# Designing a minibinder against a bacterial PIG-L family deacetylase

The starting design is a 73-residue minibinder that grips a bacterial PIG-L family deacetylase with a helix and a strand. Every structure and outcome here is computed, and none is measured.

Target sequence: MKERARRSNILGGASDDRQETAQPSYNLTFMPKSLLAVLAHPDDESLGVGGTLAKYASEGVEVSLLTATRGDGGRFRGHPVGDPRHPGPAALASIRETELRAAAAVLGVRDVALLDYRDQHLDRANPREAIADIVRHLRRVRPDVVVTFGPDGAYGHPDHVAISQFATAATVAAADSAFALDAAESIREPHTVSKLYYIAWPATRGPRTSRR

Starting design: MSKFTKEEMEELLDLIEKLFKEQNKDPESPKIKKYIKEIAEILKKKELDLEVTLEKFPDENGKKYEWLFLDFK

Structure prediction before any mutation:
Amino acid sequence: MKERARRSNILGGASDDRQETAQPSYNLTFMPKSLLAVLAHPDDESLGVGGTLAKYASEGVEVSLLTATRGDGGRFRGHPVGDPRHPGPAALASIRETELRAAAAVLGVRDVALLDYRDQHLDRANPREAIADIVRHLRRVRPDVVVTFGPDGAYGHPDHVAISQFATAATVAAADSAFALDAAESIREPHTVSKLYYIAWPATRGPRTSRR
Amino acid sequence: MSKFTKEEMEELLDLIEKLFKEQNKDPESPKIKKYIKEIAEILKKKELDLEVTLEKFPDENGKKYEWLFLDFK
Repeated sequence: MKERARRSNILGGASDDRQETAQPSYNLTFMPKSLLAVLAHPDDESLGVGGTLAKYASEGVEVSLLTATRGDGGRFRGHPVGDPRHPGPAALASIRETELRAAAAVLGVRDVALLDYRDQHLDRANPREAIADIVRHLRRVRPDVVVTFGPDGAYGHPDHVAISQFATAATVAAADSAFALDAAESIREPHTVSKLYYIAWPATRGPRTSRR
Repeated sequence: MSKFTKEEMEELLDLIEKLFKEQNKDPESPKIKKYIKEIAEILKKKELDLEVTLEKFPDENGKKYEWLFLDFK
């Protein structure tokens, strides 16, 4: 049985109706030399992609991680911000960065960068600034492959939807010298990513309507 | 090689910004489809014809995930 989703080109996802199960080997049978995961929150690497990152790292791929927020708006041990048992946003951000770097080390991730967008507010960030931040990292890290959330944001989380859009736009912009960064970084050459992968849930991605 | 002039890149980014702001304001706005169509036309005109396909990869526990990817041609 052959089926393949055809793309709508952009943020709208696939548009054509065709069926394909596991993809056949492309002539690109090589593992990439480098991979960058572009995610929203410090613990996002555990959302079904962590094992894949660890596998690639163990096979010699240079794996890098860019997280847009520091997780400062999250719960701590179940307690919300404002609870006396919660360390407060600034302290939580520090705790989450430490946890992220420890998790990254376990996964074999070589480069970890965090941006300063606020947790739960990435959907309200300035798109041009966010895209520029990601382009800056793409031109620095020069990954063969980028991984991010799919357009549906893994069940519609606003920050996941936002980072998906920003990362997609950034892969287009990073490849083109017409996208100029500030003068301090203007000497970095454009970079073309070979593939952009979207994280998808098992058995529920694409035309399926059931969940779980 | 650059496929965009500076003006064309600014137009693309302006449309993306408009799309993002409109989605936040009113996710059922008819302007959303308009912006998506305009962005798609720009990318197609620049021969950035992106293809979405599915791949399945096992995680460390043997559970397989379907991945979508875009090919840049």

The binder's first helix lies across target Pro127, Arg128, Phe166 and Phe179, while its second strand pairs with the target strand bearing Leu196 and Tyr198. Its N-terminal loop hydrogen-bonds to target Asp176.

Each candidate is built from, and compared with, the best design so far. All substitutions are in the binder.

## Candidate 1

Problem: What do Thr53Gln, Glu60Asn and Leu68Glu do together?

Solution: Predicted affinity falls sharply, and no reliable pose emerges. Only Leu68, in the second strand, had steady contacts, pairing with and packing against target Tyr198. A charge may suit that spot poorly, though the substitutions are not tested separately.

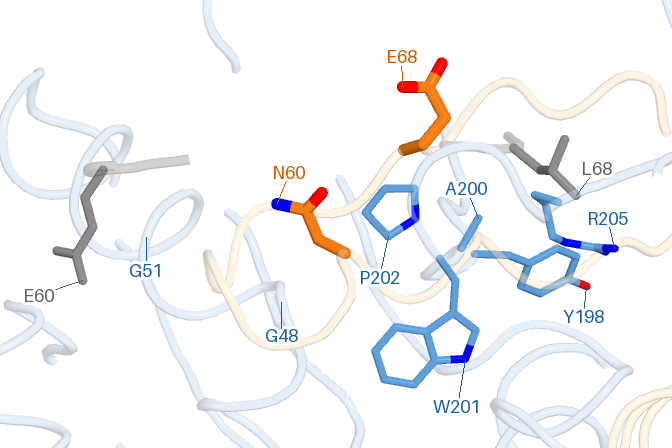
Leu68Glu and Glu60Asn, overlaid on the earlier pose near target Tyr198 and Pro202, with old side chains gray, new ones orange and target residues blue. These views use one predicted model apiece and draw its polar contacts as dashes; the text counts only contacts that most of the models share.

## Candidate 2

Problem: How does the design fare with Glu17Asp and Leu70Thr?

Solution: It is expected to be a much weaker binder, with no dependable pose. Helix residue Glu17 formed a salt bridge with target Arg128, and strand residue Leu70 packed against target Leu196 and Tyr198. Shorter side chains may fall short of both sites.

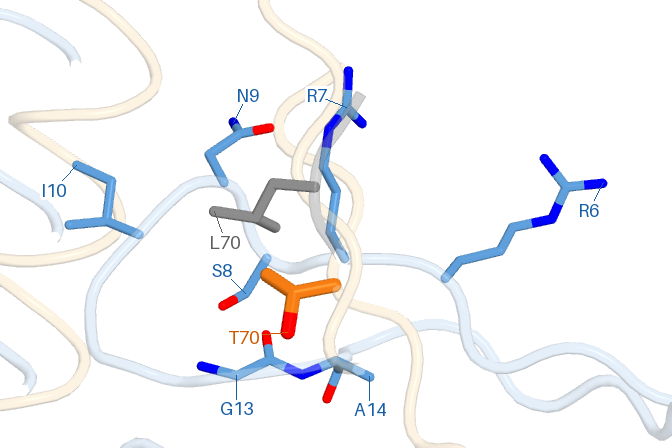
Leu70Thr, overlaid on the earlier pose near target Arg7, Asn9 and Ile10.

## Candidate 3

Problem: What follows from Leu12Tyr and Phe72Tyr?

Solution: Predicted affinity rises greatly, and both are carried forward. In the helix, Tyr12 rests on target Val172, which leucine only grazed. In the second strand, Tyr72 keeps its packing against target Thr171 and adds a hydrogen bond to it, plus backbone pairing with target Ser194. The pose shifts, bringing binder Phe4 and Leu43 onto Val172 too. Fuller coverage of this patch plausibly helps.

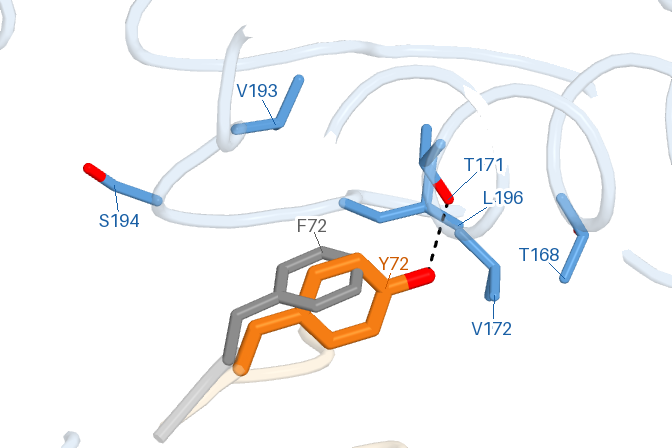
Phe72Tyr beside target Thr171, Val172 and Ser194.

## Candidate 4

Problem: What is the effect of Met9Leu, Asn24Arg and Glu51Asp?

Solution: The trio is expected to reduce affinity. In the helix, Leu9 loses methionine's packing on target Ala173 and Asp176. Arg24 trades a hydrogen bond to the backbone of target Asp123 for a salt bridge, but approaches the like-charged target Arg124. Strand residue 51 lets go of target Arg7. Any of these could contribute.

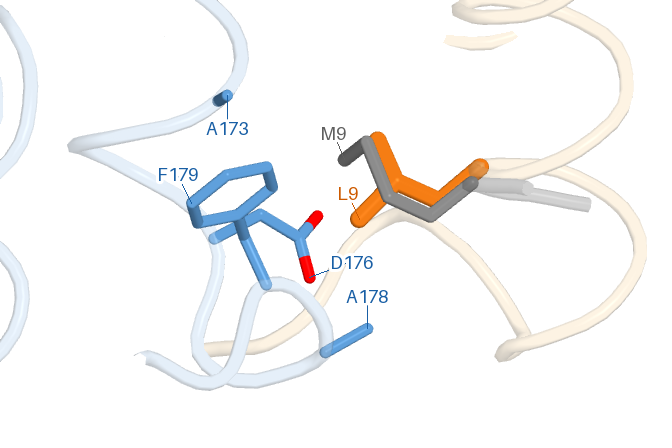
Met9Leu beside target Ala173, Asp176, Ala178 and Phe179.

## Candidate 5

Problem: How do Leu13Thr and Tyr65Gln affect the design?

Solution: Predicted affinity decreases steeply. Helix residue Leu13 packed against target Arg128 and Phe179; threonine still touches Phe179 but hydrogen-bonds to Arg128 instead. Position 65 makes no steady contact either way, so the smaller hydrophobic surface at 13 is the likelier cause.

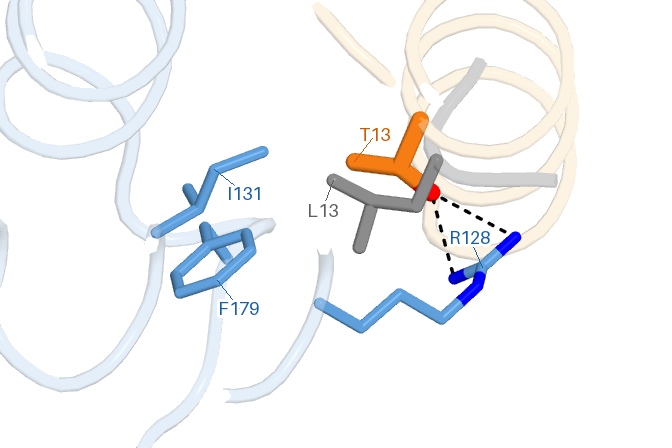
Leu13Thr beside target Arg128, Ile131 and Phe179.

## Candidate 6

Problem: What happens with Met1Ser and Tyr65Arg?

Solution: This candidate is expected to be a stronger binder and becomes the best design so far. Terminal Ser1 only brushes the target, and strand residue Arg65 has no steady partner, so their contacts do not explain the gain. The pose shifts, however, and binder Phe57, Glu60 and Phe69 now meet target Pro151, Gly156 and Ile10, respectively.

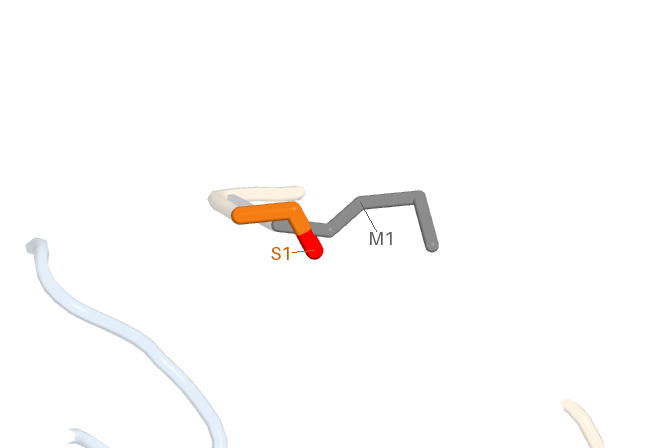
Met1Ser, with no target residue close enough to draw.

## Candidate 7

Problem: Where do Lys3Arg and Tyr12Phe lead?

Solution: They are expected to reduce affinity greatly. Loop residue 3 keeps its backbone hydrogen bond to target Asp176, and Phe12 still lies against target Val172, leaving the drop unexplained locally. As the pose shifts, binder Phe57 leaves target Pro151, and binder Leu70 and Asp71 leave target Asn9.

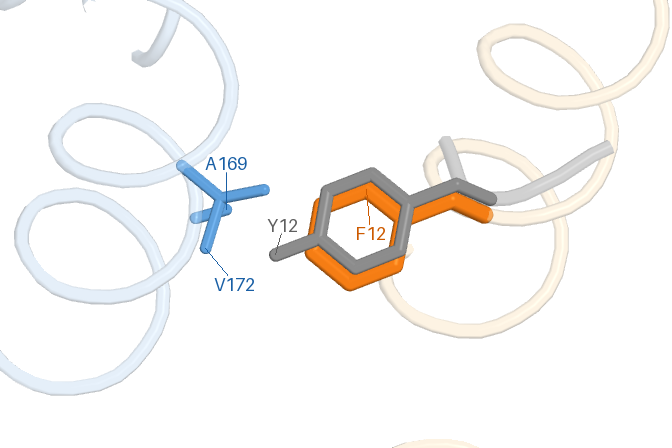
Tyr12Phe beside target Ala169 and Val172.

## Candidate 8

Problem: What comes of Phe20Met with Leu68Ile?

Solution: Predicted affinity falls. Helix residue Phe20 sat among target Asp123, Pro127, Ala162 and Phe166; methionine gives up Asp123 and picks up Gln165. Position 68 now only skims target Pro151, whichever residue it holds. A flat, rigid ring may fill the site at 20 better than a flexible chain.

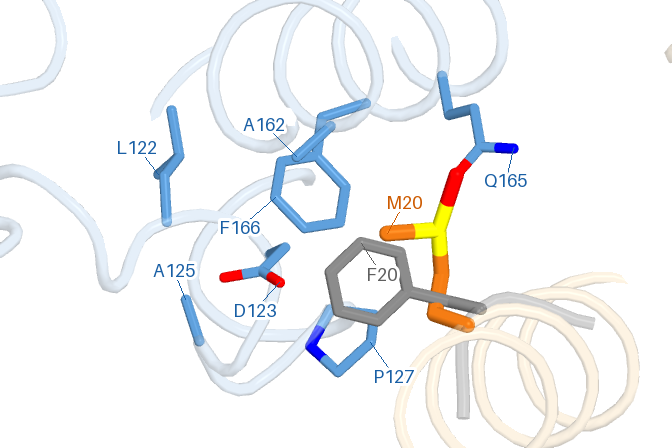
Phe20Met among target Asp123, Pro127, Ala162, Gln165 and Phe166.

## Candidate 9

Problem: How does the design respond to Ser1Met and Tyr72Phe?

Solution: It is expected to be a weaker binder. Without its hydroxyl, residue 72 loses the hydrogen bond to target Thr171, along with packing on target Val193 and a backbone bond to target Lys195. Position 1 stays marginal. This suggests the hydroxyl matters, without isolating it.

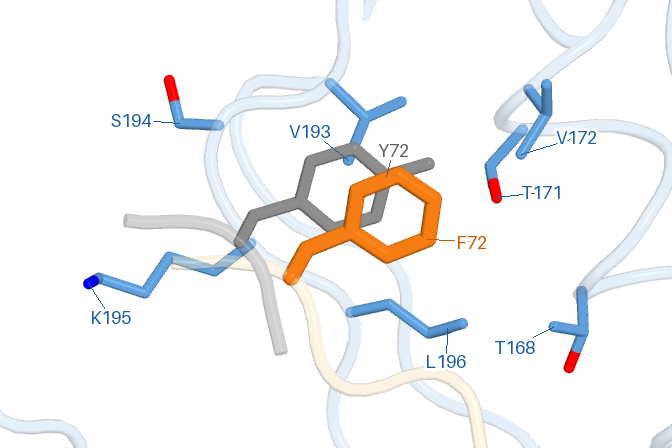
Tyr72Phe beside target Thr171, Val193, Lys195 and Leu196.

## Candidate 10

Problem: What do Phe69Leu and Asp71Pro do in the second strand?

Solution: Predicted affinity decreases. Phe69 touched target Asn9, Ile10, Pro151 and Tyr198, whereas leucine reaches only Tyr198. Pro71 loses aspartate's packing on target Asn9 and its salt bridge with target Lys195. Proline also lacks a backbone NH, which generally suits strands poorly.

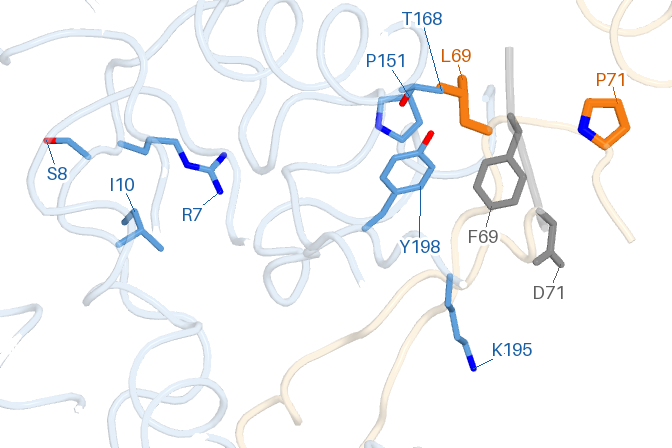
Phe69Leu and Asp71Pro near target Ile10, Pro151, Lys195 and Tyr198.

## Candidate 11

Problem: What results from Glu17Leu and Glu51Phe?

Solution: A much weaker binder is expected. Leu17 still packs against target Pro127 but cannot form the salt bridge with target Arg128, and position 51 has no steady contact before or after. With candidate 2, this hints that position 17 needs both charge and reach.

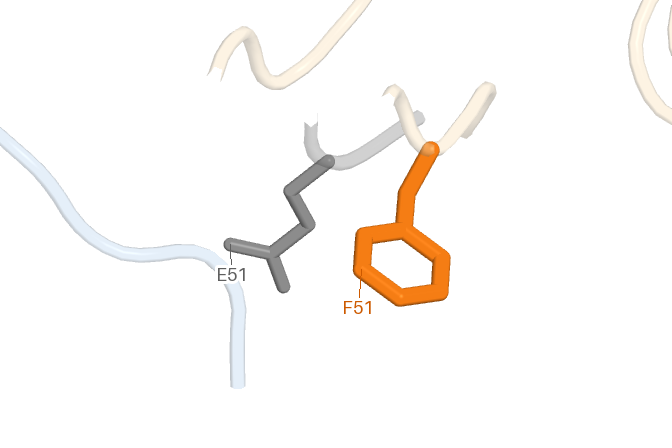
Glu51Phe, with the old binder overlaid on the new pose and no target residue close enough to draw.

## Candidate 12

Problem: What is the outcome of Ser2Met and Glu51Asp?

Solution: Predicted affinity is essentially unchanged, and neither is kept. Loop residue 2 loses its hydrogen bond to target Asp176, while binder Ser1 gains backbone bonds to target Ala175 and Ser177, perhaps compensating. Position 51 remains without a steady partner.

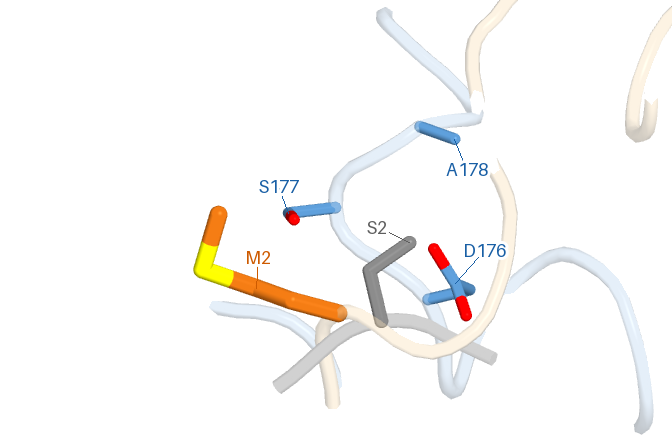
Ser2Met beside target Asp176, Ser177 and Ala178.

## Candidate 13

Problem: How does the design fare with Leu48Arg and Glu55Met?

Solution: The pair is expected to reduce affinity. Loop residue 48 trades a faint contact with target Val172 for one with target Asp176, and strand residue 55 stops grazing target Arg4. The cost may be indirect, since binder Ser2 and Lys3 lose their hydrogen bonds to Asp176.

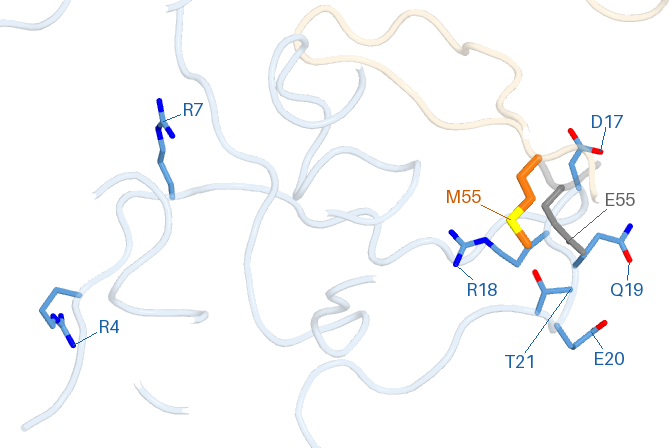
Glu55Met near target Arg4 and Arg7.

## Candidate 14

Problem: What follows from Phe20Met and Tyr72Glu?

Solution: Predicted affinity falls, and the binder takes a different pose. Met20 loses contact with target Pro127. Glu72 keeps none of tyrosine's contacts with target Thr171, Val193, Lys195 and Leu196, suggesting that a charged chain cannot replace the ring there.

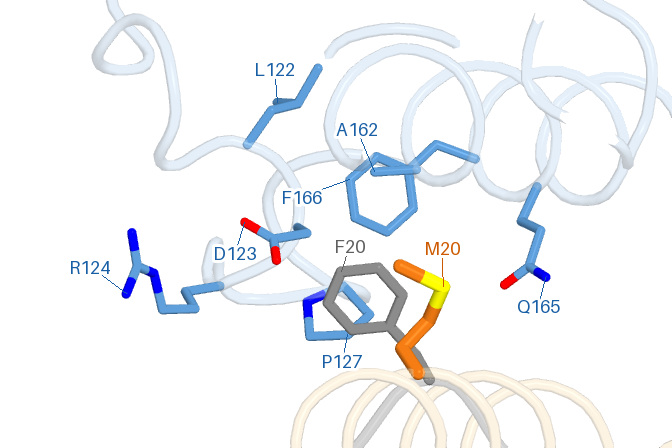
Phe20Met near target Asp123, Pro127, Ala162 and Phe166.

## Candidate 15

Problem: What do Lys3Arg, Phe57Arg and Trp67Leu do together?

Solution: They are expected to enhance affinity, and all are kept. In the first strand, Arg57 exchanges packing on target Pro151 and Asp152 for a salt bridge with Asp152, despite approaching target Arg7. In the second, Leu67 stays on Pro151 and swaps target Gln165 for Asp152. Arg3 retains its backbone bond, and binder Glu60 gains backbone pairing with target Tyr155. The salt bridge may help, but the credit cannot be divided.

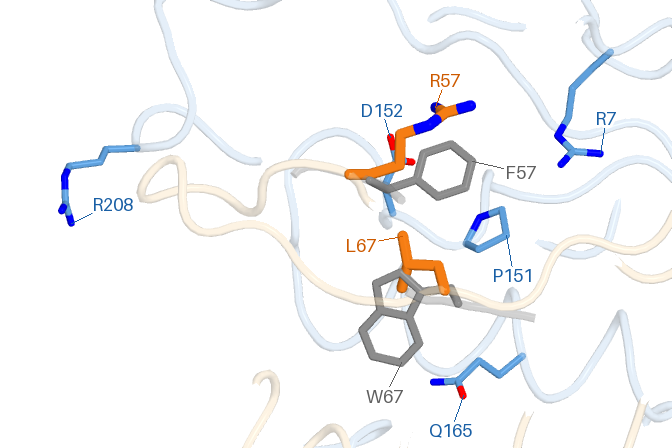
Phe57Arg and Trp67Leu near target Arg7, Pro151, Asp152 and Gln165.

## The final design

Candidate 15 is the best overall and is expected to be a much stronger binder than the starting design, with a confidently modelled interface. It carries Met1Ser, Lys3Arg, Leu12Tyr, Phe57Arg, Tyr65Arg, Trp67Leu and Phe72Tyr.

Final sequence: SSRFTKEEMEEYLDLIEKLFKEQNKDPESPKIKKYIKEIAEILKKKELDLEVTLEKRPDENGKKRELLFLDYK

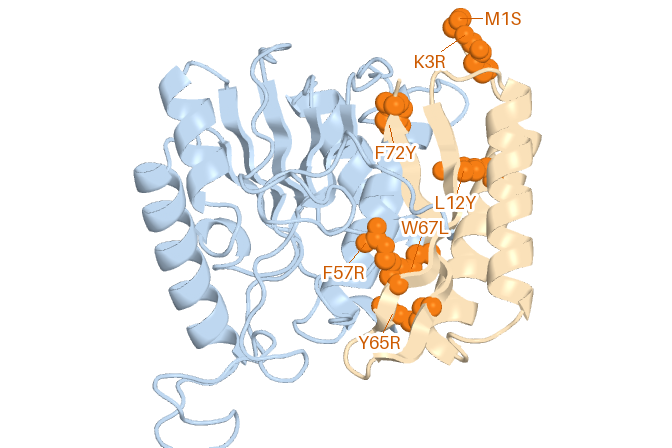
The final complex, with the target pale blue, the binder pale orange and side chains that differ from the start shown as orange spheres.

## What this target wants

Because substitutions came in groups, each preference is an inference. In the binder's helix, the predictions favor hydrophobic Met9 and Leu13 against target Phe179, Tyr12 on target Val172, and aromatic Phe20 between target Pro127 and Phe166. They also favor Glu17, long and acidic enough to pair with target Arg128.

In the strands, they favor Phe69 against target Pro151 and Tyr198, nonpolar leucines at 68 and 70, Asp71 opposite target Lys195, and Tyr72 offering both ring and hydroxyl to target Thr171. Arg57 with Leu67 suits the area around target Asp152. The N-terminal loop holds target Asp176 largely through its backbone.

The predictions argue against shrinking the hydrophobic anchors or making them polar, shortening or neutralizing Glu17, removing either tyrosine's hydroxyl, and putting proline in the second strand.